Client: My target is acylphosphatase from an Acidobacteriota bacterium: MTLARRYIVRGTVQGVGYRFFTCTCADALGIRGWVKNLPDGTVEVHAEGDEEQLKEFEFDLSRGARYARVSGVDSREVETGSHPDFKIRR

My starting design is a nanobody of 118 residues: QWQLVESGGGLVQAGGSLRLSCTASGFAVSDRFMGWYRQTAGNEREWVAFINDDGNTAYADSVKGRFTISRDNAKNTVYLQMNSLKPEDTAVYYCATRIPGLPGKKSWGQGTPVTVSS

In silico complex, binder last:
Amino acid sequence: MTLARRYIVRGTVQGVGYRFFTCTCADALGIRGWVKNLPDGTVEVHAEGDEEQLKEFEFDLSRGARYARVSGVDSREVETGSHPDFKIRR
Amino acid sequence: QWQLVESGGGLVQAGGSLRLSCTASGFAVSDRFMGWYRQTAGNEREWVAFINDDGNTAYADSVKGRFTISRDNAKNTVYLQMNSLKPEDTAVYYCATRIPGLPGKKSWGQGTPVTVSS
Repeated sequence: MTLARRYIVRGTVQGVGYRFFTCTCADALGIRGWVKNLPDGTVEVHAEGDEEQLKEFEFDLSRGARYARVSGVDSREVETGSHPDFKIRR
Repeated sequence: QWQLVESGGGLVQAGGSLRLSCTASGFAVSDRFMGWYRQTAGNEREWVAFINDDGNTAYADSVKGRFTISRDNAKNTVYLQMNSLKPEDTAVYYCATRIPGLPGKKSWGQGTPVTVSS
């Protein structure tokens, strides 16, 4: 069953390659959706997949990268869209 | 060729402990995501514990505080230390990793059965 979740990622996550990292994680898991920077310094992610894929993806999102440090990830369920791939949005 | 072999399962009384091992060949466990999963008859596999390449871990709520995932890079092995075992933990336990270039696909071990008697 395909589910959709919206994530808000807090921390040192803008200007440090985090959106590219997020795309890499989504591609590895077969997650569809998008990622974008928000004006408040957070990163917003829309992800579509099954429950197992989304749990694994959430684990990846909470990971610190070389220059990115995640202090928290908030999630909520949302309606699915028609997303053929995973892209960076503006 | 990538292979994963689980071991360490068996019969144990409730409240007891077991340590499961997952030995990899064909790749290094240090370089990637590794996960433990479990399955009871007639049900889908459920995740138990994850560890990523930087050592961060996550646990299913049902096992938090009782189970610990770890790895020994020199032995190319991932462990699941299971303490305070309950009859509800009875399952076949599998380790898995992601297959590069095949989105959403995993390489699985054969499984190691764990039975927790009341």

How does it sit on the target?

Consultant: The structures and outcomes here are all computational predictions, with nothing measured. Numbering runs sequentially along each chain, without an antibody scheme.

The nanobody lies against a largely helical, acid-rich surface. Its F33 in CDR1 and F50 in CDR2 rest on target E56 and F59, while framework Y37 meets target E52. In CDR2, N52 and A58 also touch target F59, and N52, D53 and D54 gather around target R63, with D53 forming a salt bridge. In CDR3, R98 pairs with target E56 and D60, K106 also pairs with E56, and G104 makes a backbone hydrogen bond to target A28.

Client: What comes of the first step, N to D at position 52 and D to E at position 54?

Consultant: It is predicted to weaken binding greatly, so the starting design remains the incumbent, the best so far. Binder N52 lies against target F59 and R63, and D54 against R63, but the variant cannot be placed reliably. An extra negative charge may suit this acidic surface poorly, even with an arginine nearby.

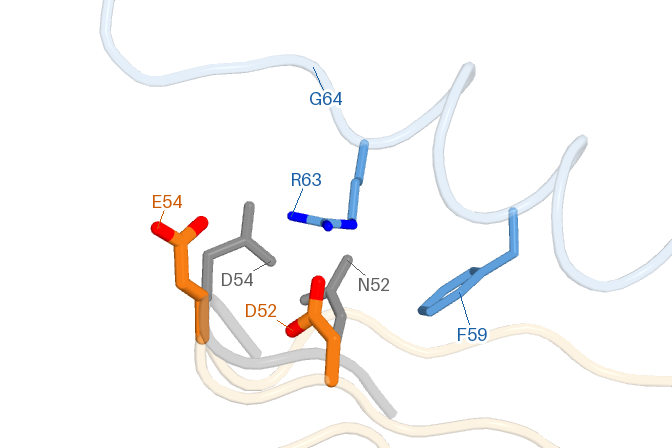
N to D at position 52 and D to E at position 54 near target F59 and R63, with old side chains gray, new ones orange and target residues blue. In every panel, a dashed line is a polar contact in that particular model; only those that persist from model to model count as bonds in the text.

Client: And F to W at position 50, D to T at position 54 and R to P at position 98?

Consultant: That variant ranks far worse and is dropped. It has no dependable pose, but proline cannot reproduce the salt bridges from binder R98 to target E56 and D60, and tryptophan may be too bulky where F50 meets target E56 and F59.

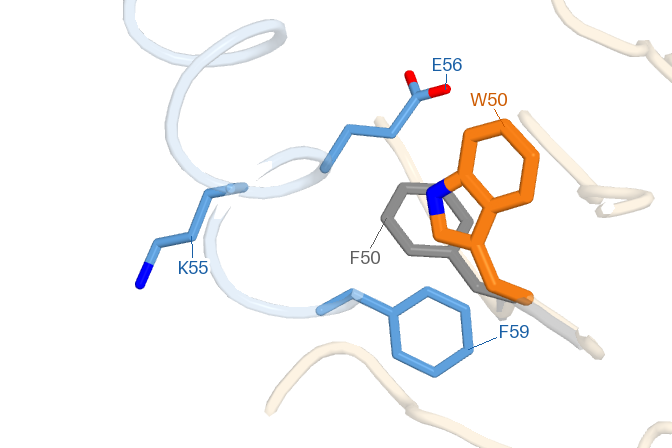
F to W at position 50, overlaid on the earlier pose, with target K55, E56 and F59.

Client: What about F to V at position 33 with N to D at position 52?

Consultant: Much weaker binding is predicted, and the incumbent stays. Both original residues touch target F59. Valine probably lacks the reach of the F33 ring, while aspartate again adds negative charge, though no trustworthy pose is available to confirm either idea.

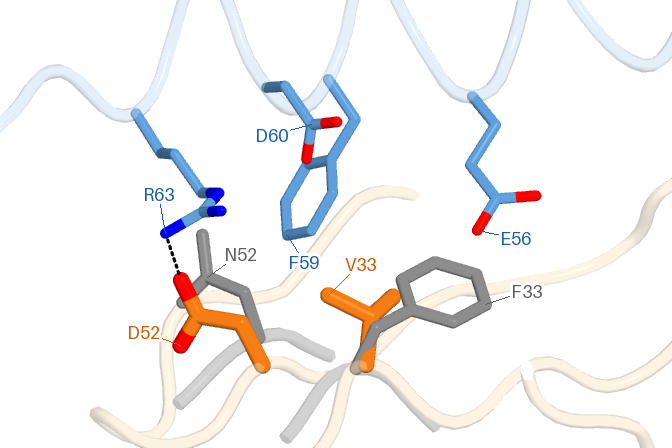
F to V at position 33 and N to D at position 52, with target E56, F59, D60 and R63.

Client: In CDR3, how do L to R at position 102, G to H at position 104 and K to E at position 106 fare?

Consultant: They rank far worse and are discarded. In the incumbent, L102 grazes target A28, G104 bonds to its backbone, and K106 pairs with target E56. The variant's placement is uncertain. Reversing the charge at 106 could turn attraction into repulsion, and losing glycine could restrict the loop's shape.

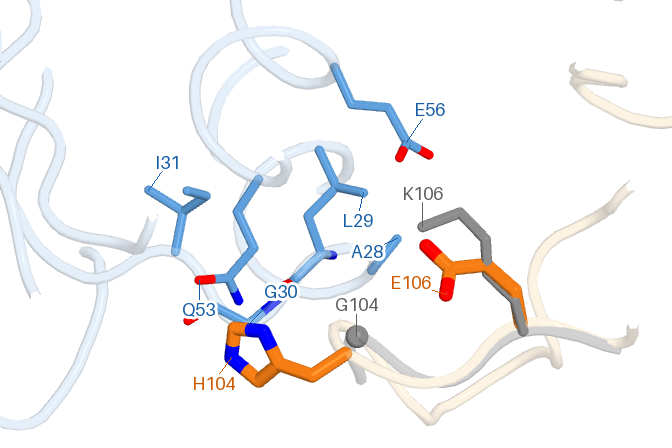
G to H at position 104 and K to E at position 106, overlaid on the earlier pose, with target A28, L29 and E56.

Client: What follows from F to K at position 33 and F to H at position 50?

Consultant: The nanobody is predicted to bind far more weakly, so neither is kept. Both phenylalanines covering target E56 and F59 become more polar, and no convincing complex emerges. Lysine might seem a match for an acidic target, but this patch appears to need nonpolar cover.

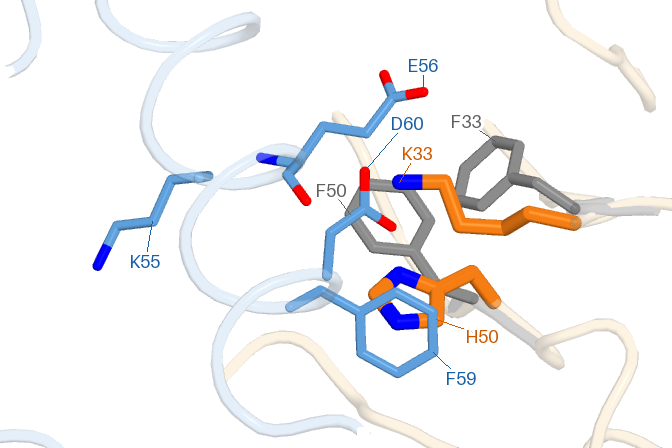
F to K at position 33 and F to H at position 50, overlaid on the earlier pose, with target E56 and F59.

Client: And F to W at position 33 with I to P at position 51?

Consultant: This pair also ranks far below the incumbent. Tryptophan enlarges the ring that meets target E56 and F59, and the variant has no reliable pose. Binder I51 only brushes F59, but proline removes a backbone hydrogen bond donor and may distort the strand carrying F50. Either replacement could be responsible.

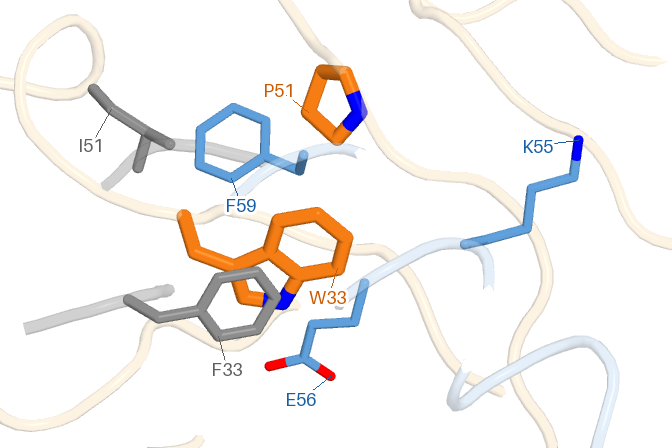
F to W at position 33 and I to P at position 51, with target K55, E56 and F59.

Client: How about D to Y at position 54 and T to I at position 57, both in CDR2?

Consultant: They are predicted to strengthen binding, and this becomes the incumbent. Y54 lies against target R63 as the aspartate did, I57 stays as marginal to target F59 as the threonine was, and binder N56 gains contact with F59. Tyrosine offers arginine a broad face and removes a negative charge, which may help, but the two replacements share the credit.

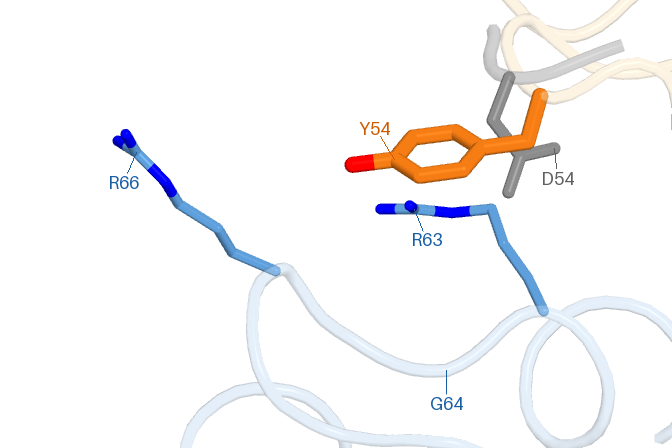
D to Y at position 54, with target R63, G64 and R66.

Client: From there, what of D to Y at position 53 and Y to D at position 54?

Consultant: The swap ranks far worse, leaving the incumbent in place. Binder D53 now only skims target R63, whereas Y54 rests on it. Moving the ring along yields no credible pose, perhaps because the better-placed position returns to an acid.

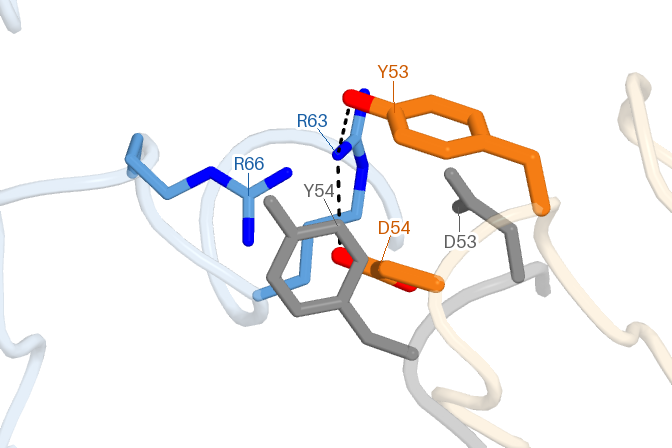
D to Y at position 53 and Y to D at position 54, with target R63 and R66.

Client: What about F to Y at position 33, D to Y at position 53 and P to R at position 100, one in each CDR?

Consultant: This design is predicted to bind more tightly, and all three carry forward. The pose shifts. Y33 keeps target E56 but trades F59 for E52, to which it hydrogen bonds. Y53 grazes target E56 instead of R63. Where P100 had no steady contact, R100 approaches the like charge of target R63, which does not explain a gain.

Binder Y37 now hydrogen bonds to target E52, F50 also reaches E52, and framework W47 meets target E51, while binder N52 and A58 leave target F59. The new seating or the more positive overall charge may be what helps.

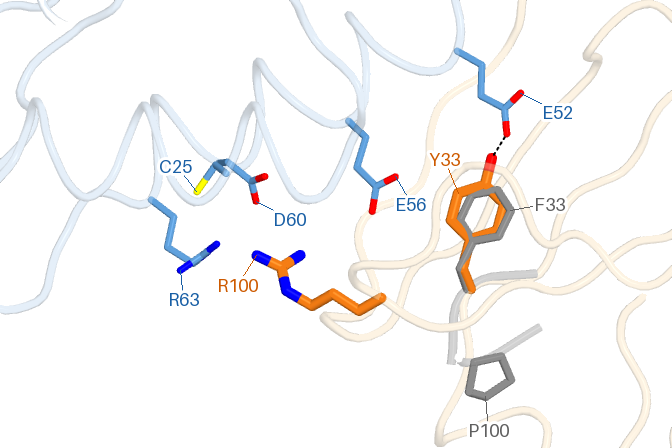
F to Y at position 33 and P to R at position 100, with the old binder overlaid on the new pose, near target E52, E56 and R63.

Client: And I to V at position 57, A to W at position 58 and R to V at position 98?

Consultant: Predicted binding weakens sharply, so the incumbent holds. Binder I57 hardly touches the target, but A58 sits against target K55, where tryptophan may not fit, and valine cannot keep the salt bridge from R98 to target E56. With no secure pose, these remain inferences.

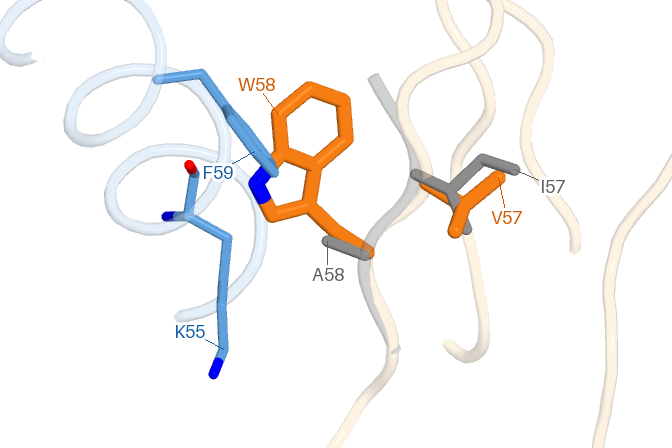
I to V at position 57 and A to W at position 58, overlaid on the earlier pose, with target K55 and F59.

Client: What happens with Y to D at position 54 and R to P at position 100?

Consultant: These reversions rank far worse and are not kept. D54 touches target F59 where Y54 touched R63, and P100 has no lasting contact. Binder F50 loses target F59, P103 loses target L29, and K106 loses its salt bridge, by now with target E52. Removing the like-charge pairing at 100 evidently does not compensate, and a more negative binder again fares poorly.

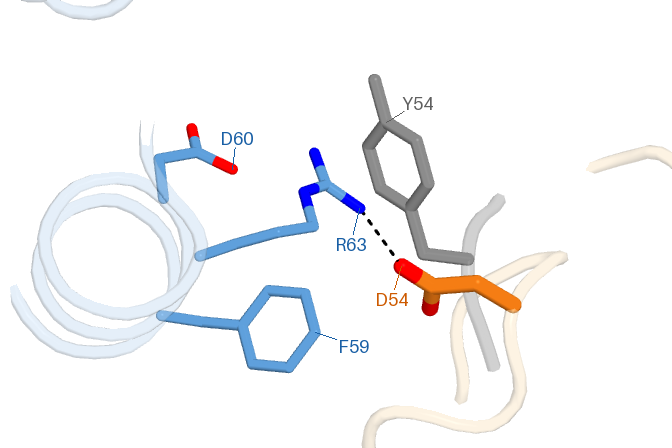
Y to D at position 54, with target F59, D60 and R63.

Client: How do Y to F at position 33, Y to R at position 54 and K to F at position 106 compare?

Consultant: Predicted binding is essentially unchanged, and the incumbent stays. F33 keeps target E56 but loses the hydrogen bond to E52. R54 lies against target R63 despite their like charges, and F106 merely brushes target E52, where lysine made a salt bridge. Binder N52 gains contact with target E56. Gains and losses may be cancelling.

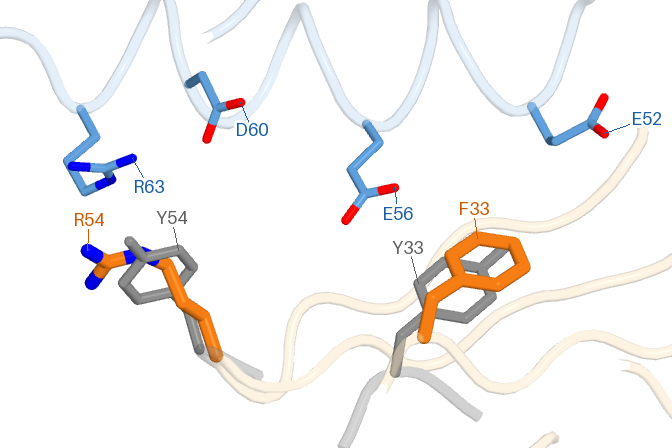
Y to F at position 33 and Y to R at position 54, with target E52, E56 and R63.

Client: And Y to A at position 33, F to M at position 50 and Y to F at position 59?

Consultant: That combination ranks far worse and is set aside. It removes the Y33 ring from target E52 and E56, and the F50 ring from target E52, K55, E56 and F59, leaving no dependable pose. Those losses probably matter more than the hydroxyl of binder Y59, which is peripheral.

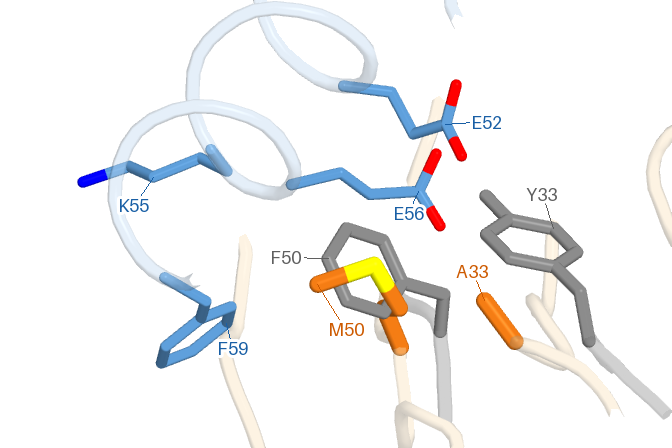
Y to A at position 33 and F to M at position 50, with target E52, K55, E56 and F59.

Client: What of Y to N at position 33, N to S at position 52 and G to T at position 101?

Consultant: The variant is predicted to bind much more weakly than the incumbent. Its placement is unresolved. Binder N52 and G101 only skim target E56 and A28, respectively, so losing the ring at 33 is a plausible cause, although threonine could also constrain CDR3.

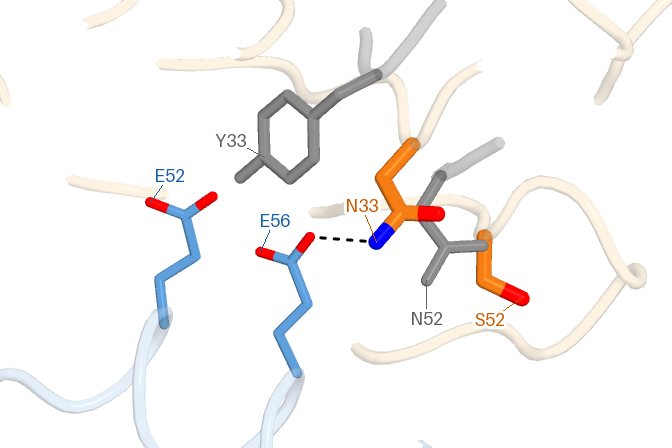
Y to N at position 33 and N to S at position 52, with target E52 and E56.

Client: What about Y to F at position 33 and Y to R at position 54 by themselves?

Consultant: Together they are predicted to strengthen binding, giving a new incumbent. F33 rests on target E52 without the hydrogen bond, and R54 takes over the contact with target R63. Binder N52 gains target E56, D61 loses its bonds to target E51 and K55, and K64 approaches the like charge of K55. These contacts do not readily explain the gain, though added positive charge may suit the wider acidic surface.

This variant differs from the earlier tie only in keeping K106, so lysine is favored there over phenylalanine, probably for its salt bridge to target E52.

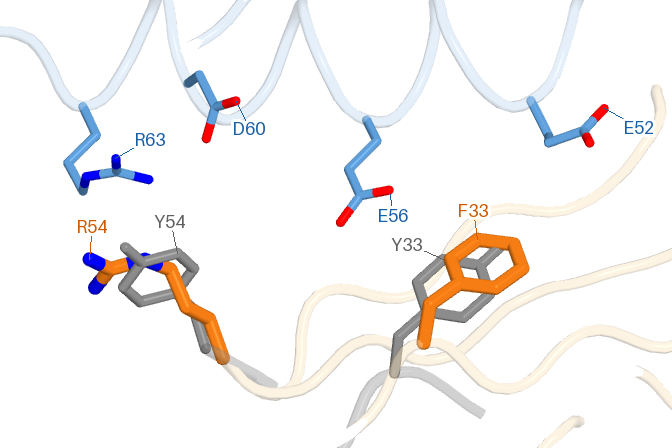
Y to F at position 33 and Y to R at position 54, with target E52, E56, D60 and R63.

Client: And N to D at position 52, R to Y at position 54 and Y to T at position 59?

Consultant: They rank far worse and are rejected. Binder N52 hydrogen bonds to target E56, whereas D52 lies against target F59 in a shifted pose. Y54 has no steady partner, T59 only grazes target E51, and F50 loses target K55. Aspartate probably repels E56 where asparagine can donate a hydrogen bond, though this step does not isolate it.

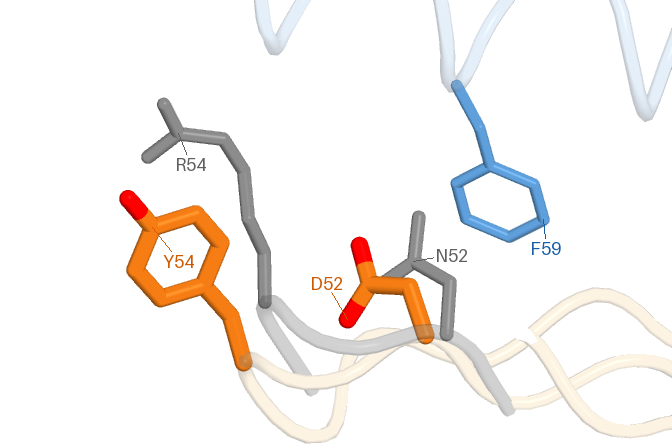
N to D at position 52 and R to Y at position 54, with the old binder overlaid on the new pose, near target F59.

Client: Which design is best overall?

Consultant: The one carrying Y53, R54, I57 and R100, with F33 restored: QWQLVESGGGLVQAGGSLRLSCTASGFAVSDRFMGWYRQTAGNEREWVAFINYRGNIAYADSVKGRFTISRDNAKNTVYLQMNSLKPEDTAVYYCATRIRGLPGKKSWGQGTPVTVSS

It ranks far better than the start, and its predicted interface is moderately confident.

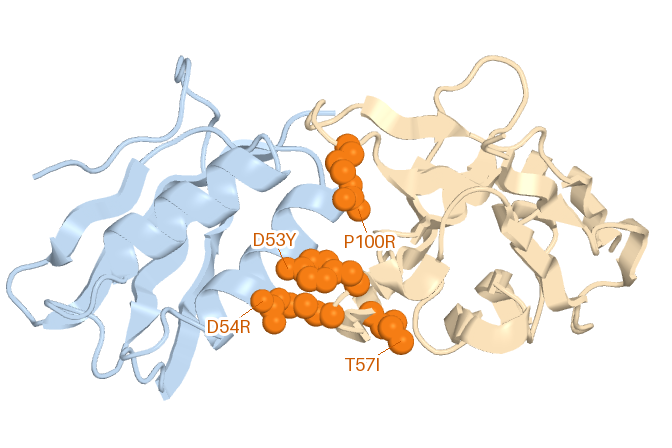
The whole final complex, with the target pale blue, the binder pale orange and side chains that differ from the start as orange spheres.

Client: So what does this target want from a binder?

Consultant: The predictions favor aromatic cover over the target helix bearing E51, E52, K55, E56 and F59, supplied by binder Y37, W47, F50 and either F or Y at position 33. They also favor partners for the target's acids: binder R98 and N52 for E56, and K106 and Y37 for E52. At binder position 54, a large side chain such as Y or R against target R63 accompanies the better designs.

They disfavor acids at binder positions 52, 54 and 106, nonaromatic residues at 33, replacing F50 or R98, and tryptophan at 33, 50 or 58. Most of this rests on combined replacements, so it is firmer as a pattern than for any single position.